The target is a bacterial methyltransferase domain-containing protein: MGLGAILGDRGRSGRGALQDLMPRDFHSREGIDEWLQSLDDRWPARAAVSKHIVAQTEALPAFDPHVVELAPGGGKLADQLLRTIPATYTGIDFSEPLIERARERLRAYGNRVTLLHANLNEDGWPAQVANPVNAIISLQSLHDLGDGHQIERIYRLAHDRLAPGGLFLNADLLHNPEDPRPGRLPIERHLSLLSAHGFQRPSCTLETGGFGCIVGFA

The starting design is a 67-residue minibinder: ELTKEEKIEIKERIEDYLADNYSGSSYRILYLFSKLQKAIDGDDEEFNKAFDKLIEAFEEFEEEDAR

Here is the predicted structure of the unmutated complex.
């Protein structure tokens, strides 16, 4: 980071674009390596959040549940879940390259895993998933779909798709008043959306590192 | 200045990070990453430009308030 970062370690908000601060450093191997190393600590809370998601899913009373993950990317959470729970799994993602990485990662689980290419911003994905659906989960993805309208659509479609008593869990980045973004909602808004669409016992089961784990039951 | 082998190594490290931390909902970052992949076979100016744009998107997208 530039001179301001040395003094305050606060070069990321309210200032010029990162490129304005460090344009030519990213054209040398040393500058590139420095930036790549900075990626290692970007999301320190993700491990705890992922562990919490698996624990919440494991607590389901259904034997051998069918778990649907929305936007699994390369399947890192899916692997953690499938190692722990005797679940069948369906992942739904719009990125074919990330689906292929997930297929490679999850290959050892065989027929327990189904990966589907679909757009979560369209209404068709619930019809592609096999019955029953005991849980629908997502990690750090739904805030990227647009704004609160897209999140509300997901909540409505998920409620209608879940088997009775099924778990919905969205662990996502929460609204930050110092850096507001359209798809990062406060906890109370998430809970209101779940309640408005028929979910029972809406709650936030973990809040850490900018994440909230928002839960409801169909 | 970077060899092709170095460009590929850089791309692979970024790809591993994307697979672990992003999903298909992250349209802009994945698009910019695809441009970086294509730029490996281009000249150094093309690679540098693609890399700069990708870094800018990562910092903007992952930026949090300073602590």
């Amino acid at each position: 980071m530039g001179l301001g970062a040395i003094l305050g370690d606060r070069g990321r908000s309210g200032r010029g674009a990162l490129q304005d601060l460090m344009p030519r450093d990213f054209h040398s191997r040393e500058g590139i390596d420095e930036w790549l190393q900075s990626l290692d600590d970007r999301w320190p809370a993700r491990a705890a959040v992922s562990k919490h998601i698996v624990a919440q899913t494991e607590a389901l009373p259904a034997f051998d549940p069918h778990v649907v993950e929305l936007a699994p990317g390369g399947g890192k959470l899916a692997d953690q879940l499938l190692r722990t729970i005797p679940a069948t799994y369906t992942g739904i993602d719009f990125s074919e390259p990330l689906i292929e990485r997930a297929r490679e990662r999850l290959r050892a689980y065989g027929n327990r895993v189904t990966l589907l290419h679909a757009n979560l911003n369209e209404d068709g994905w619930p019809a592609q998933v096999a019955n029953p659906v005991n849980a629908i989960i997502s990690l750090q993805s739904l805030h990227d779909l647009g704004d609160g309208h897209q999140i509300e659509r997901i909540y409505r479609l998920a409620h209608d798709r879940l088997a009775p008593g099924g778990l919905f869990l969205n662990a996502d980045l929460l609204h930050n008043p110092e850096d507001p973004r359209p798809g990062r909602l406060p906890i109370e808004r998430h809970l209101s959306l779940l309640s408005a669409h028929g979910f029972q016992r809406p709650s936030c089961t973990l809040e850490t590192g900018g994440f909230g784990c928002i839960v409801g039951f169909a | 200045e970077l060899t092709k082998e170095e460009k590929i190594e850089i791309k692979e490290r970024i790809e591993d990070y994307l697979a672990d931390n992003y999903s298909g909902s992250s349209y802009r970052i994945l698009y910019l990453f695809s441009k970086l992949q294509k730029a490996i076979d281009g000249d150094d100016e093309e690679f540098n430009k693609a890399f700069d744009k990708l870094i800018e998107a990562f910092e903007e997208f992952e930026e949090e308030d300073a602590r």

The site on the target combines a hydrophobic patch (F26, I32, W35, L36, L39), a loop region around G74, D93 and S141, and scattered arginines, including R29, R42, R46, R101 and R181. The binder's first and third helices cover the patch, while the loop after its first helix reaches target S141. All structures and changes in binding described here are computed, with no experimental confirmation.

The first variant combines S26G, E59I and E62D, and is predicted to weaken binding. Binder G26 loses the serine's hydrogen bond to target D144. Binder I59 rests against target M22, giving up the glutamate's hydrogen bond to W35 and salt bridge to R42. In a shifted pose, binder D62 pairs with target R15, R42 and R184, but this apparently does not make up for the losses. The starting design remains the parent sequence.

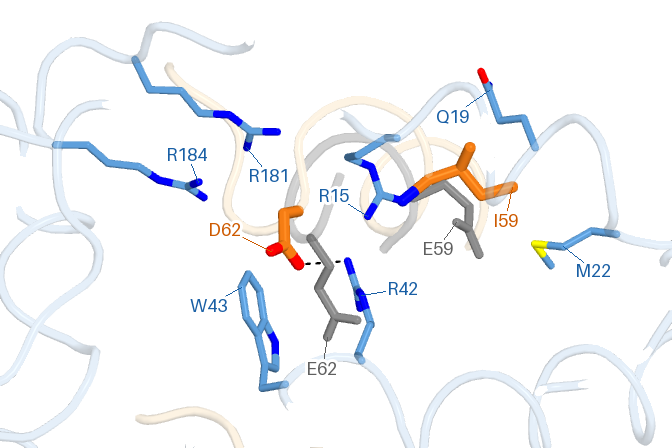
E62D and E59I, with old side chains in gray, new ones in orange, and target residues including R15, M22, R42 and R184 in blue. In every panel, a dashed line is a polar contact in that particular model; the discussion ignores those that don't recur across predictions.

For S25T, D52E and A66S, the predicted effect is positive. Binder T25 keeps the serine's hydrogen bond to the backbone of target S141 and its contact with L145, and now also nestles against S141. Threonine retains the hydroxyl and adds a methyl, which may fill this spot better. Binder position 52 trades a hydrogen bond with target H27 for contact with F26, and binder S66 only grazes the target. No mutation can be credited alone, and all three enter the parent sequence.

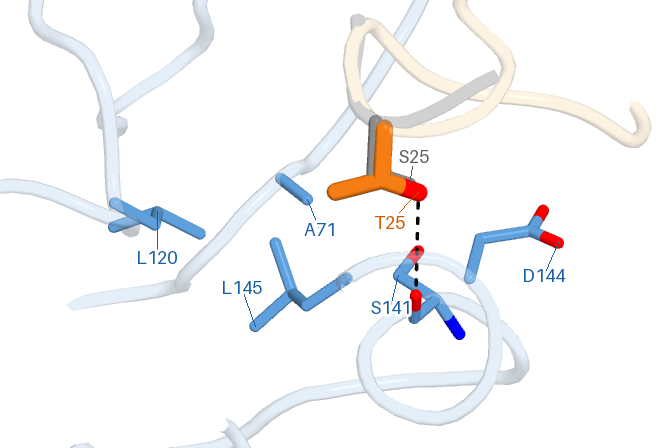
S25T beside target S141, D144 and L145.

A19N, N21D and E59D together are predicted to be very harmful. The binder cannot be placed reliably, so only the old contacts offer clues. Binder A19 lies against target R101 and makes a backbone hydrogen bond to G74, where a larger residue may not fit. Binder N21 hydrogen-bonds to target R46, and shortening binder E59 could put target W35 and R42 out of reach.

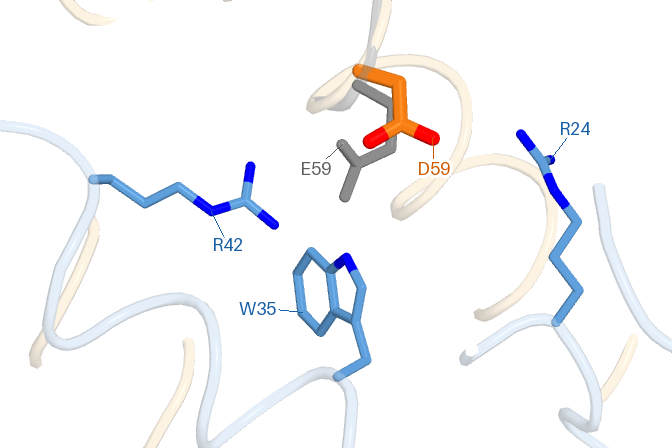
E59D near target R24, W35 and R42, with the variant overlaid on the parent's pose.

With R13I, E15D and E59R, the design is expected to be a much weaker binder. No dependable pose emerges. Each replaced residue forms a salt bridge in the parent: binder R13 with target D40, binder E15 with target R101, and binder E59 with target R42. The mutations respectively remove, pull back and reverse those charges, plausibly spoiling the electrostatic match.

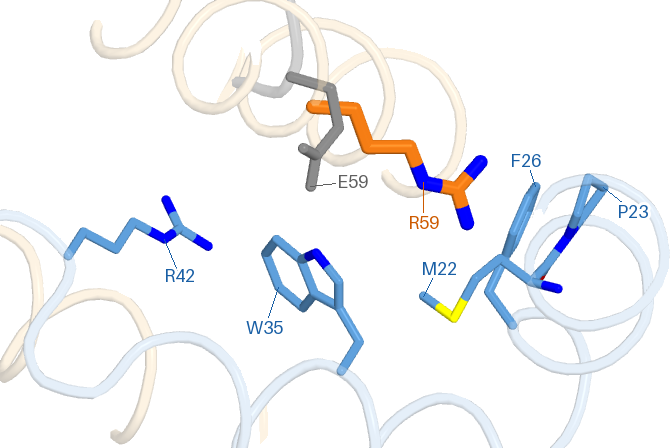
E59R with target M22, F26, W35 and R42.

The combination of E12D, Y17Q and E64R is predicted to stabilize the complex. Binder Q17 stays against target L39 and hydrogen-bonds to D40, whereas the tyrosine bonded to W43. Binder E64 had a salt bridge to target R184 but also sat near the negative D179; the arginine has no lasting contact, so it may relieve that repulsion. Binder position 12 has no persistent partner before or after. The pose shifts too, moving binder R13 from target D40 to D33, which further blurs the cause. These mutations are carried into the parent sequence.

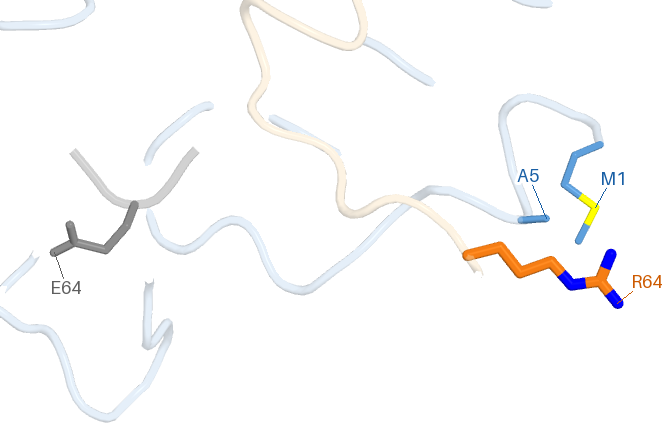
E64R with target M1 and A5, the old binder overlaid on the new pose.

T25S, I55K and F61K have a strongly negative predicted effect. As the pose shifts, binder S25 loses the hydrogen bond to target S141, although serine made it in the starting design. Binder K55 keeps contact with target W35 but loses F26. Binder F61 lay against target L3, R15 and L18, and the lysine instead pairs with D144. Replacing hydrophobic contacts with charges is a likely cost.

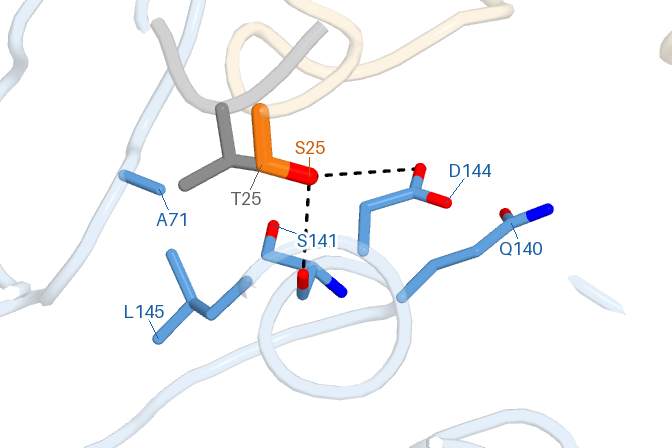
T25S among target A71, S141, D144 and L145.

The variant with S26A, S34E and R64E is predicted to weaken binding greatly. Binder position 26 only brushes target D144 either way, and binder position 34 stays off the interface. Binder E64 even gains a salt bridge to target R181. The pose moves, but these contacts do not explain the outcome.

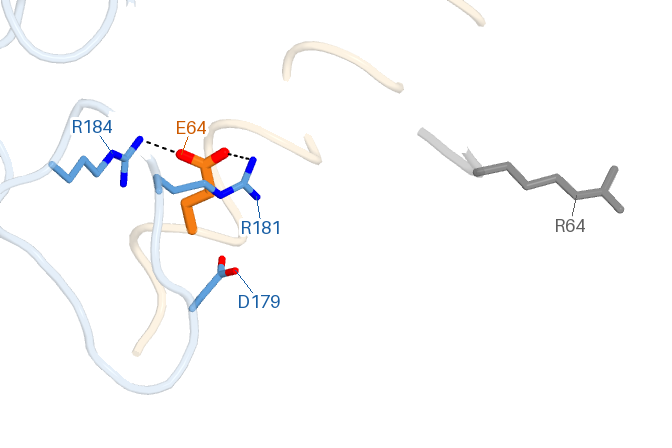
R64E near target D179, R181 and R184, the old binder overlaid on the new pose.

Introducing I55R, F61K and R64E is predicted to be harmful. Binder R55 still lies against target F26 and W35, but brings a charge to that aromatic surface. Binder K61 leaves the phenylalanine's partners for target H143 and D144, while binder E64 pairs with target R181 and binder E60 loses its bridge there. The new polar contacts seem a poor exchange for hydrophobic ones.

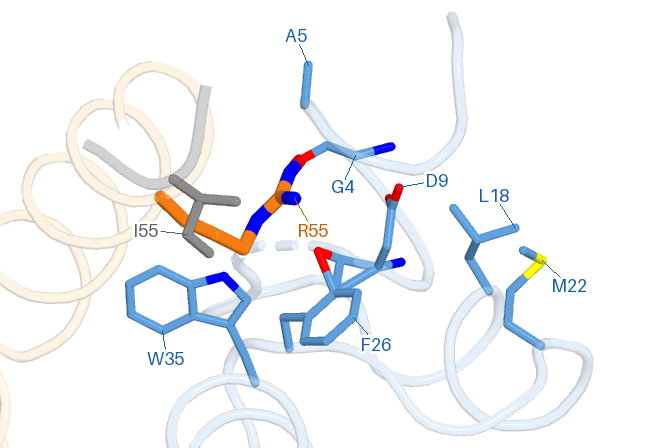
I55R with target L18, M22, F26 and W35.

I14V, I55R and E62V are predicted to destabilize the complex severely, leaving its arrangement uncertain. In the parent, binder I14 touches target W35 and L36, and binder I55 touches target F26 and W35, while binder E62 has no regular partner. Shrinking one isoleucine and charging the other may undermine the packing around that tryptophan from both helices.

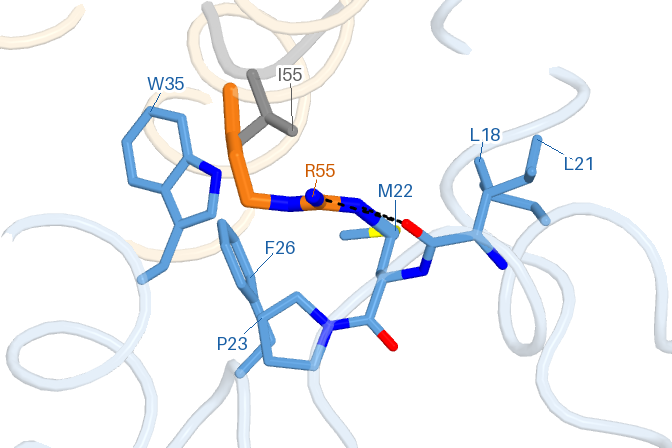
I55R among target L21, M22, F26 and W35.

A design carrying L30V, I55R and F61K is expected to be a weaker binder. The shorter binder V30 meets target S95 in place of L98. Binder R55 again contacts target F26 and W35, and binder K61 again pairs with target D144. This repeats the pattern of charges replacing hydrophobic residues at binder positions 55 and 61, without separating their effects.

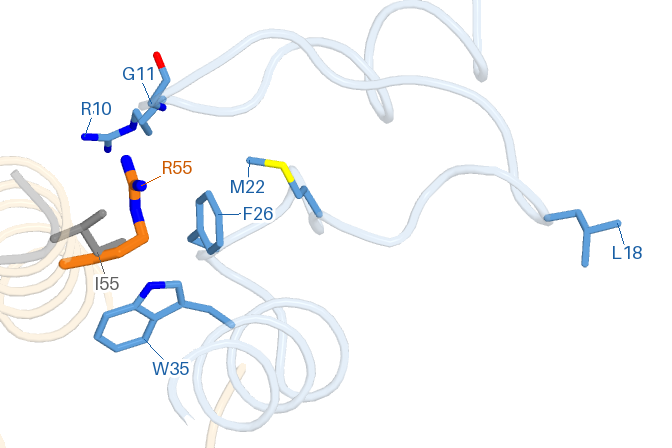
I55R with target R10, M22, F26 and W35.

For L30V, F58I and R64E, the predicted effect is sharply negative, and the model settles on no clear pose. Binder F58 normally sits against target W35 and L39, with a backbone hydrogen bond to R42. A smaller, beta-branched isoleucine may cover that surface poorly, though both accompanying mutations also occur in other variants predicted to be weaker.

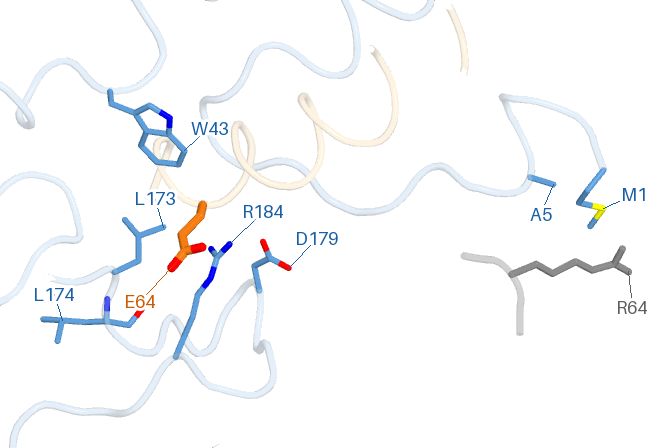
R64E near target W43, D179 and R184, with the variant overlaid on the parent's pose.

E15D, E52D and E60N are predicted to be highly harmful. There is no trustworthy structure to inspect. Binder E15 and E52 make only marginal contact in the parent, whereas binder E60 forms salt bridges with target R181 and R184. Asparagine cannot make those, but that need not be the cause: aspartate also favors helices less than glutamate does, and both new aspartates fall within helices.

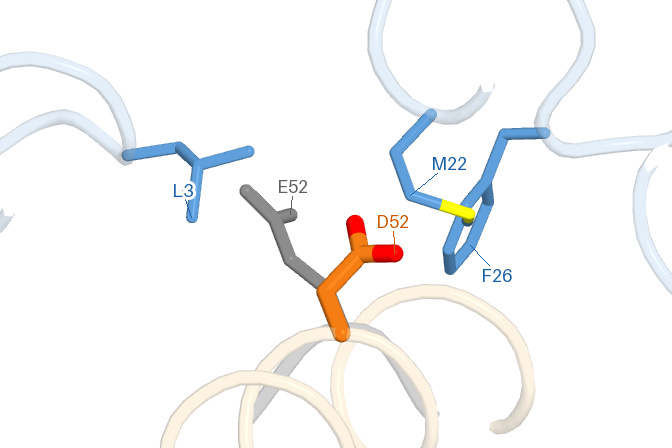
E52D near target L3, M22 and F26, with the variant overlaid on the parent's pose.

E52Q, E56D and E60R are predicted to be harmless, leaving binding about the same. In a shifted pose, binder Q52 skims target F26, binder D56 loses contact with target L3, and binder R60 makes only a backbone hydrogen bond to target R181. The salt bridges of binder E60 thus look dispensable here, perhaps offset by new ones from binder E15 to target R101 and binder E59 to target R24. The parent sequence is unchanged.

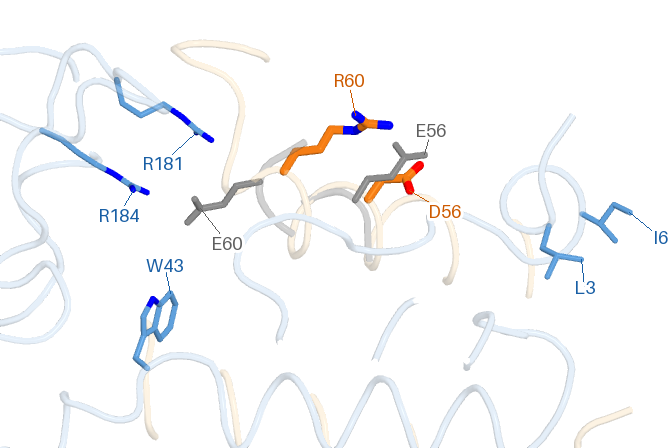
E60R and E56D with target L3, I6, R181 and R184.

Together, Q17I, Y22V and L30R are predicted to weaken binding drastically. The binder's placement is unresolved. Isoleucine cannot reproduce the side-chain hydrogen bond from binder Q17 to target D40, and binder R30 introduces a charge where leucine met target L98. Binder Y22 touches the target only lightly, though it might help shape its own loop.

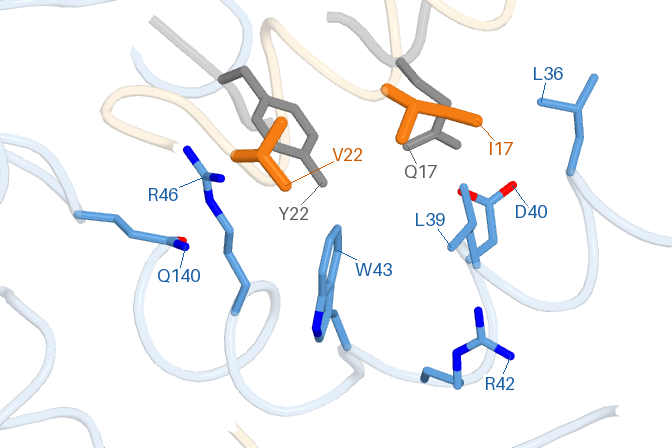
Q17I and Y22V near target L39, D40, W43 and R46.

The variant with I14G, L18I and F58L is expected to be a far weaker binder, and yields no reliable complex. Binder I14 and F58 both contact target W35 in the parent, while binder L18 only grazes target L98. Glycine removes a hydrophobic side chain and may loosen the first helix, and leucine lacks the phenylalanine's broad ring.

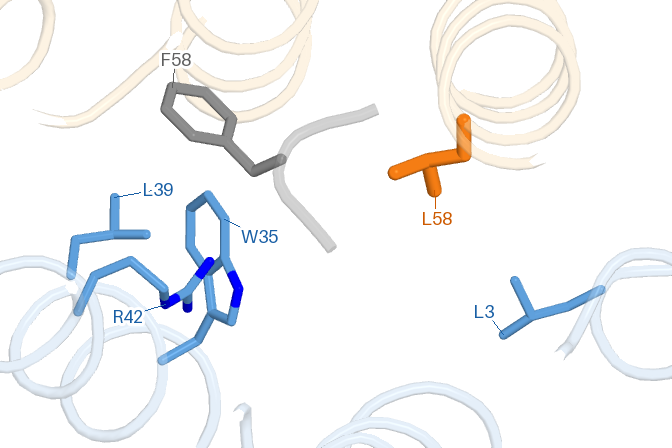
F58L near target W35, L39 and R42, with the variant overlaid on the parent's pose.

The best design carries E12D, Y17Q, S25T, D52E, E64R and A66S. It has a confidently modelled interface and is predicted to bind far better than the start: ELTKEEKIEIKDRIEDQLADNYSGTSYRILYLFSKLQKAIDGDDEEFNKAFEKLIEAFEEFEERDSR

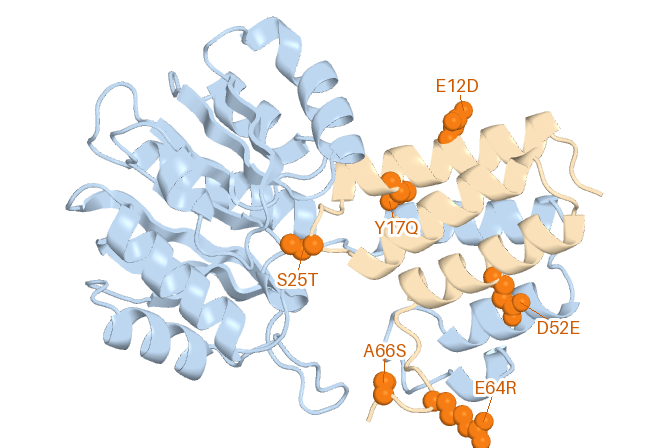
The final complex, with the target in pale blue, the binder in pale orange, and side chains that differ from the start as orange spheres.

The predictions favor a binder that covers the target's patch around W35 with large hydrophobic side chains, here binder I14, F51, I55 and F58. They also favor keeping binder F61 against target L3 and L18, and binder L30 against target L98. The preferred polar residues are binder T25 at target S141, binder Q17 at target D40, and a full-length glutamate at binder position 59 for target W35 and R42. Binder E6, E9, D16 and D20 pair with target arginines, although they are never varied.

Because the mutations come in groups, lessons about single positions remain inferences. With that caution, the predictions argue against positive charges at binder positions 55 and 61, smaller side chains at 14, 30 and 58, replacement of E59, and a return to glutamate at 64. They give little support to trading hydrophobic packing for an extra salt bridge.